The target was the small subunit of a bacterial nitrite reductase (NADH): MTAVLEPTWVNVCALRMLPPEHGVAVLLPSGEQIAVFRTQDDELFALDNLDPVSGAAVLSRGIVGDRAGRPVVSSPMHKQAFDLRTGRCLDDPTIFVRAHPVRLVAETVQVGRP

The starting binder was a nanobody of 118 residues: QVQLQESGGGLVQPGGSLRLSCIASGRTSSTFNVGWFRQVPGKERTFVSGINLNTDPTYYVNSVKGRFTISRDRAKNTVYLQMNSLKPEDTAVYYCAARARGRDGLYWGQGTQVTVSS

Computed backbone of the complex, before any changes:
Amino acid sequence: MTAVLEPTWVNVCALRMLPPEHGVAVLLPSGEQIAVFRTQDDELFALDNLDPVSGAAVLSRGIVGDRAGRPVVSSPMHKQAFDLRTGRCLDDPTIFVRAHPVRLVAETVQVGRP
Amino acid sequence: QVQLQESGGGLVQPGGSLRLSCIASGRTSSTFNVGWFRQVPGKERTFVSGINLNTDPTYYVNSVKGRFTISRDRAKNTVYLQMNSLKPEDTAVYYCAARARGRDGLYWGQGTQVTVSS
């Protein structure tokens, strides 16, 4: 008897404000800072913005790219590549961040909260 | 410097459970990830599970997913590995490891033996 809980959706920005291959940082009401990314293929992803290696909230300023079909963002501080779907560092299983649901509704990008 | 101390290992029958603890001390404020590795004699240490200390996302290798649960207690600077449905293949020395800002490598604990045998 398990109900599926709907996420609480938070507006981030209009899609036009998020160019392909770029990210934006969003401060949620909870105080959490999220990085939202758009790929060249118009997929949307969201990760915690805090780069755990540097301790700086900079992942939104990372370089969006692709590794063998996997969309990634490379941190500007230490060049670790994070899988945009999962938040996991590709080359080091001991490094990862939280990935958040994301969707597009009426040209507005939204990030899901549990 | 970060010091890690594991506890909770022991001998258990197949299907049994153990809870490992890793207590961190020293300059722990820069620690951002803590995880568990295990090592069978003659082989390299292999990653088992980890937790990011910022927002607590977790990761498990496929062989333990669904059976092991990593968690932490912020107040005690302690990370736990609850190991259920243990199999003989889980027999190993389990090491706690931590990543901290300003260090290229991992801090390691001394290890705790887990033996799953009838």

Residues are numbered sequentially along each chain, without an antibody numbering scheme. The site comprised the target's strand residue D48 and its loop residues L50, P52 to G55, R88 and D92 to R98. All three nanobody CDRs touched it, as did framework residues F37 and F47.

Every structure and outcome here was computed, with each mutation's effect inferred from a predicted interface rather than measured. Each mutant was compared with the parent sequence, meaning the best nanobody up to that point.

## Leucine at 51

The predicted binding outcome for I51->L was a loss. In CDR2, I51 had only grazed the target's F96, and the mutant could not be placed with confidence. So marginal a contact does not explain the result, though moving the side chain's branch may have disturbed the loop's own packing.

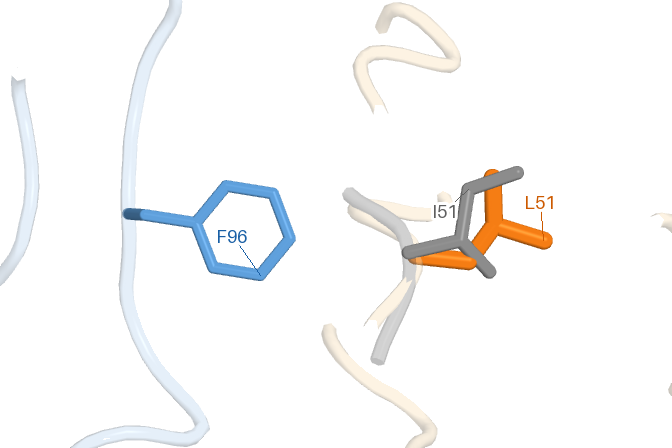
I51->L beside the target's F96, with the old side chain in gray, the new one in orange and target residues in blue. In every panel, a dashed line is a polar contact in that particular model; a bond that most other predictions lack is treated as absent in the text.

## Tyrosine at 57

For the P57->Y mutant, predicted binding deteriorated. The CDR2 proline had rested against the target's F96, V97 and R98, whereas tyrosine gave no reliable complex. Proline offers a compact nonpolar surface and restrains the backbone, and a large aromatic side chain probably replaced neither property.

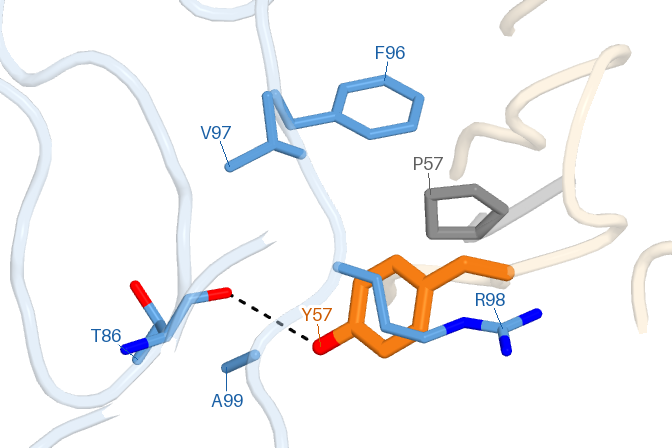
P57->Y with the target's F96, V97 and R98.

## Asparagine at 99

R99->N was modelled as far looser than the parent sequence. This CDR3 arginine had formed a salt bridge with the target's D92, hydrogen-bonded to its T94 and lain against its I95. The mutant's placement was uncertain, plausibly because asparagine lacks both the charge and the reach.

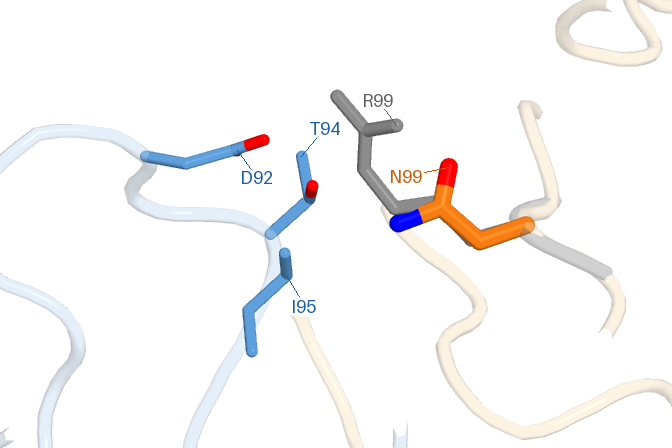
R99->N laid onto the parent's pose, with the target's D92, T94 and I95.

## Tyrosine at 52

N52->Y brought a predicted loss of binding. In CDR2, N52 had packed against the target's F96 and hydrogen-bonded to its backbone. No dependable pose emerged with tyrosine, whose ring was probably too large for a position so close to the target's main chain.

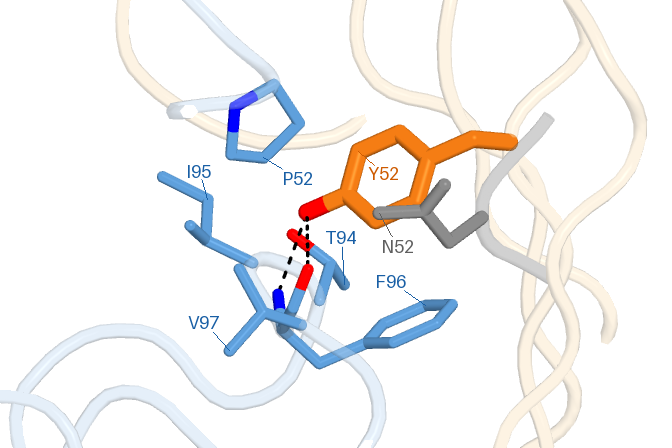
N52->Y with the target's P52 and T94 to V97.

## Arginine at 52

With N52->R, computed binding deteriorated sharply, and no convincing complex formed. Arginine can donate hydrogen bonds, but from the end of a much longer chain. It probably could not reproduce asparagine's short link to the backbone of the target's F96.

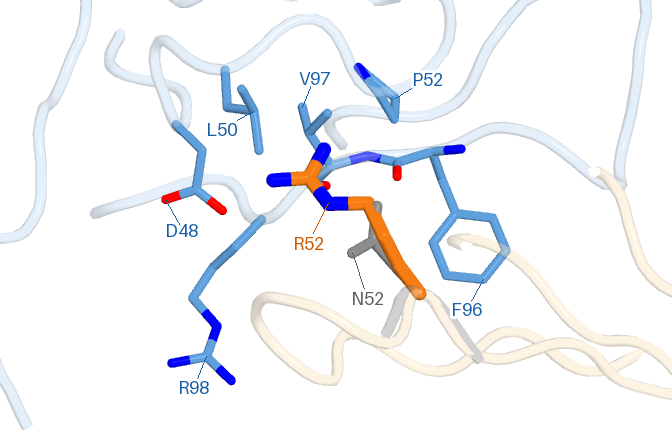
N52->R laid onto the parent's pose, with the target's D48, L50, P52 and F96 to R98.

## Valine at 57

P57->V was predicted to be looser than the parent sequence, and its pose was unresolved. Valine is small and nonpolar, yet it did not stand in for proline against the target's F96, V97 and R98. Together with the tyrosine mutant, this suggested that the ring's shape or backbone restraint mattered.

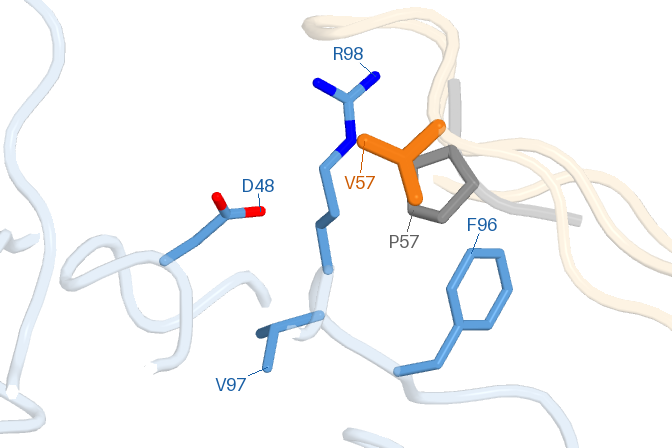
P57->V with the target's D48 and F96 to R98.

## Leucine at 56

The predicted outcome for D56->L was a wash. Both side chains at this CDR2 position only brushed the target's R98, although the nanobody's T55 gained packing against the target's D48. The negative charge appeared dispensable, and the parent sequence kept D56.

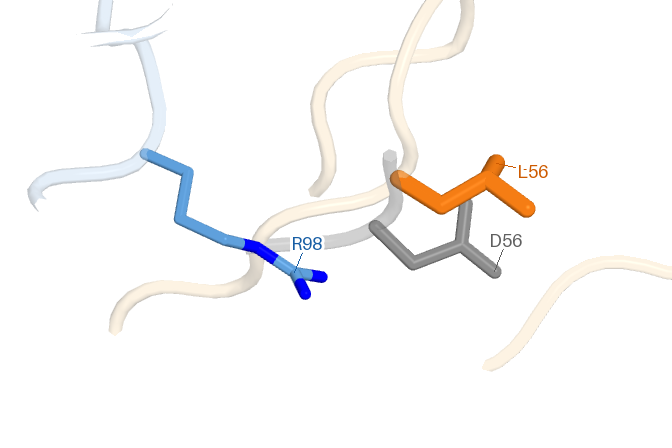
D56->L beside the target's R98.

## Valine at 59

For the Y59->V mutant, predicted binding improved. The CDR2 tyrosine had hydrogen-bonded to the target's R88 and packed against both R88 and F96. Valine gave up the bond but retained the packing, while the nanobody's N33 gained contact with F96. The smaller side chain may have let the surfaces settle together more comfortably. This mutant became the parent sequence.

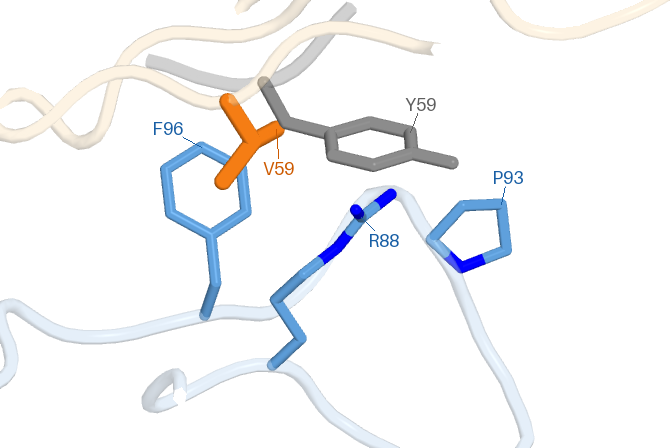
Y59->V with the target's R88, P93 and F96.

## Methionine at 52

N52->M was expected to be much looser than the new parent sequence and yielded no trustworthy pose. Methionine is flexible and can pack well against aromatic rings, but it lacks the amide that had bonded to the backbone of the target's F96. Nonpolar contact alone seemed insufficient.

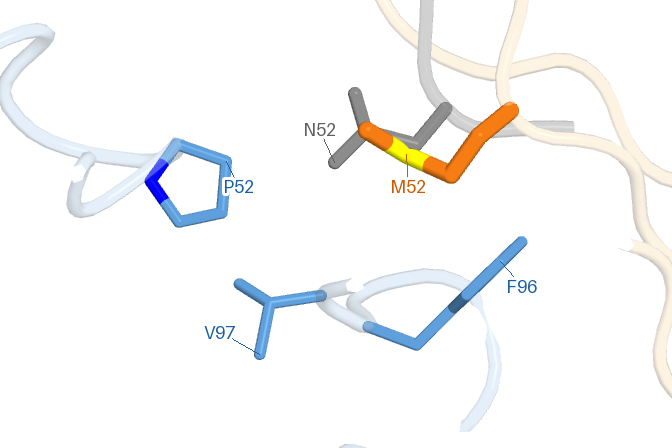
N52->M with the target's P52, F96 and V97.

## Proline at 56

The computed outcome for D56->P was a large loss, with no settled binding mode. The aspartate's faint contact with the target's R98 could hardly account for this. Since leucine had been tolerated, proline's backbone constraint was the likelier cause, perhaps displacing the neighboring nanobody residues T55 and P57.

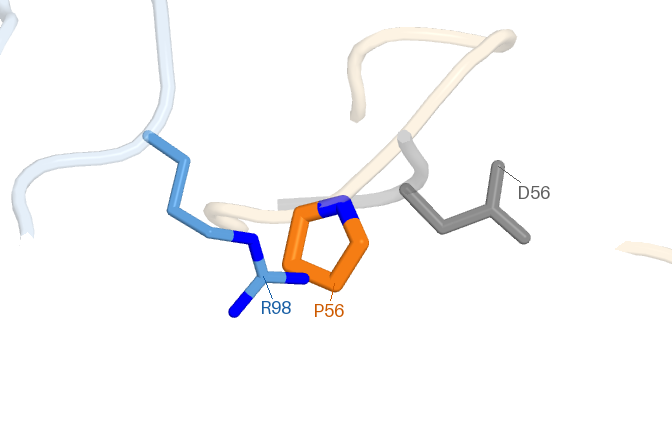
D56->P laid onto the parent's pose, beside the target's R98.

## Leucine at 54

With N54->L, modelled binding improved. The CDR2 asparagine had touched only the target's L50, whereas leucine reached both L50 and P52. The nanobody's R101 also gained contact with the target's S54. A hydrocarbon side chain probably suited this nonpolar patch better than an amide with no bonding partner on the target. The mutation joined V59 in the parent sequence.

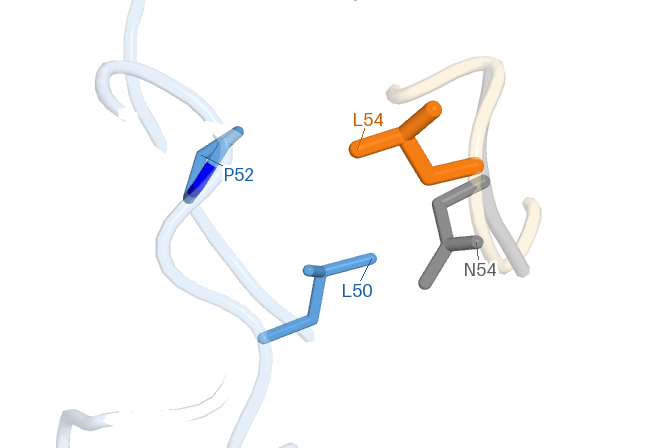
N54->L with the target's L50 and P52.

## Phenylalanine at 99

R99->F was predicted to be far looser than the parent sequence, and the mutant could not be positioned reliably. Phenylalanine supplied bulk but could form neither the salt bridge to the target's D92 nor the hydrogen bond to its T94. As with asparagine, the result pointed to a need for a long, positively charged side chain.

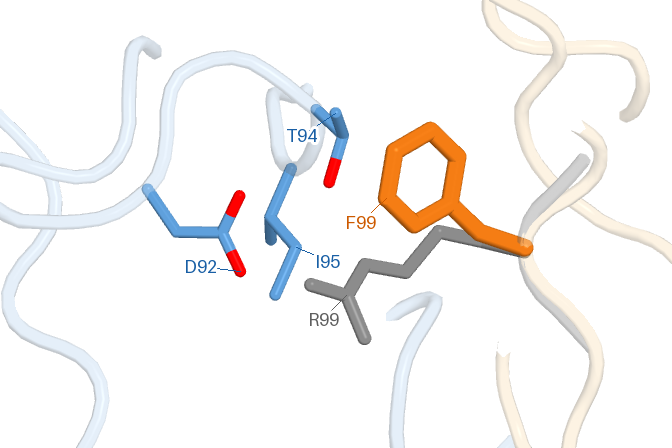
R99->F laid onto the parent's pose, with the target's D92, T94 and I95.

## Tyrosine at 52 in a later parent

N52->Y, now alongside L54 and V59, gave a large predicted loss. Asparagine had still held the backbone of the target's F96, and tyrosine again left the complex uncertain. The nearby mutations had apparently made no room for the ring.

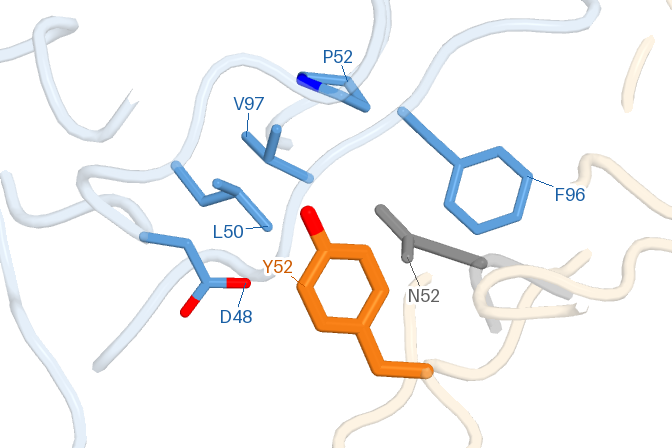
N52->Y with the target's D48, L50, P52, F96 and V97.

## Lysine at 56

For the D56->K mutant, predicted binding deteriorated greatly. Lysine skimmed the target's R98 just as aspartate had, so the contacts did not explain the change. Repulsion between two positive side chains was one possibility, consistent with the earlier tolerance of neutral leucine.

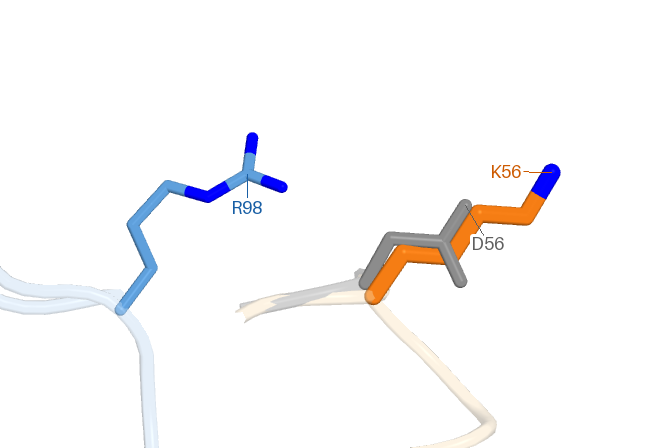
D56->K beside the target's R98.

## Threonine at 33

N33->T was modelled as much tighter than the parent sequence. In CDR1, threonine preserved asparagine's hydrogen bond to the backbone of the target's T94, along with its packing against T94 and F96. The nanobody's R101 added packing against the target's P52. Such similar contacts did not fully explain the gain, but the compact, branched side chain may have made the same bond with a better fit. T33 was carried forward.

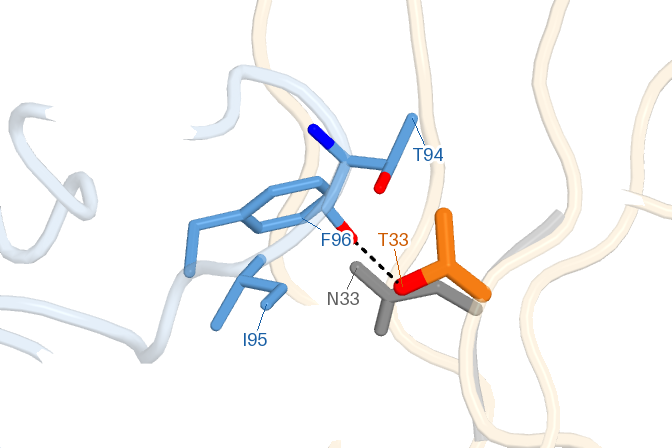
N33->T with the target's T94, I95 and F96.

## Aspartate at 33

The predicted outcome for T33->D was a large loss, and no credible pose was found. Threonine and asparagine can both donate a hydrogen bond to a backbone carbonyl, as they presumably did at the target's T94. Ionized aspartate cannot, and it would also have placed a charge against the target's F96.

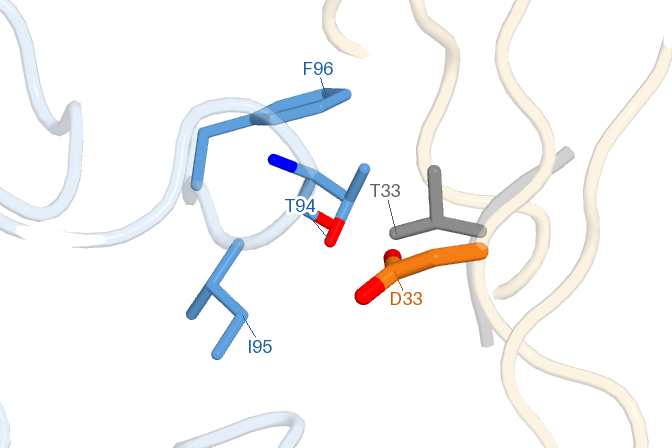
T33->D laid onto the parent's pose, with the target's T94, I95 and F96.

## Aspartate at 50

With G50->D, computed binding deteriorated steeply and the complex was ill-defined. This CDR2 glycine had lain just within reach of the target's F96. Adding a charged side chain probably crowded the aromatic ring, although one substitution could not separate size from charge.

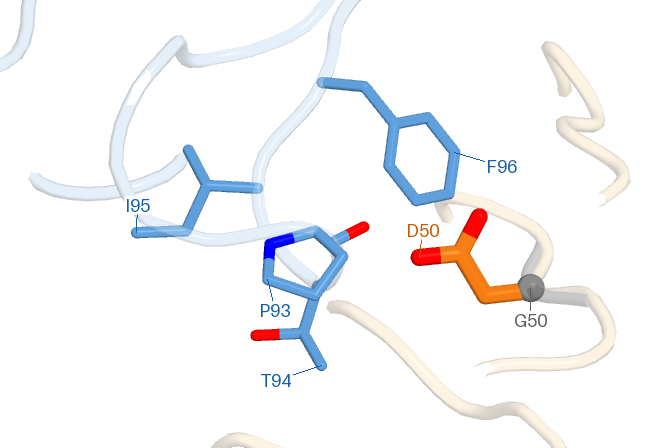
G50->D laid onto the parent's pose, with the target's P93 to F96.

## What the predictions favored

The best design combined N33->T + N54->L + Y59->V. It had a confidently modelled interface and was predicted to bind far better than the starting nanobody.

Its sequence was: QVQLQESGGGLVQPGGSLRLSCIASGRTSSTFTVGWFRQVPGKERTFVSGINLLTDPTVYVNSVKGRFTISRDRAKNTVYLQMNSLKPEDTAVYYCAARARGRDGLYWGQGTQVTVSS

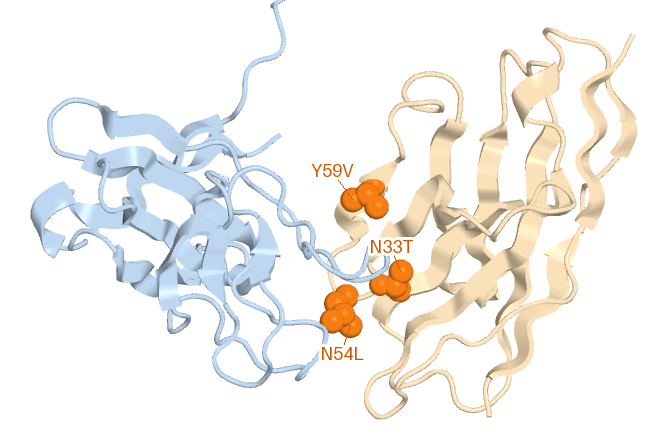
The whole final complex, with the target in pale blue, the nanobody in pale orange and the side chains that differ from the start as orange spheres.

The predictions favored a close fit around the target's D92 to R98 loop. Its backbone called for small hydrogen-bonding side chains, with the nanobody's T33 addressing T94 and its N52 addressing F96. The target's D92 was best met by arginine at nanobody position 99. Nonpolar packing came from the nanobody's L54 against the target's L50 and P52, its P57 against F96 to R98, and its V59 against R88 and F96. The nanobody's F32, F37, F47, T55 and R101 also carried contacts but were never varied.

The predictions disfavored longer side chains at nanobody position 52, aspartate at 33 or 50, leucine at 51, proline or lysine at 56, and the replacements tried for P57 and R99. Overall, they favored keeping the backbone hydrogen bonds and the salt bridge, with modestly sized, uncharged side chains around the target's F96.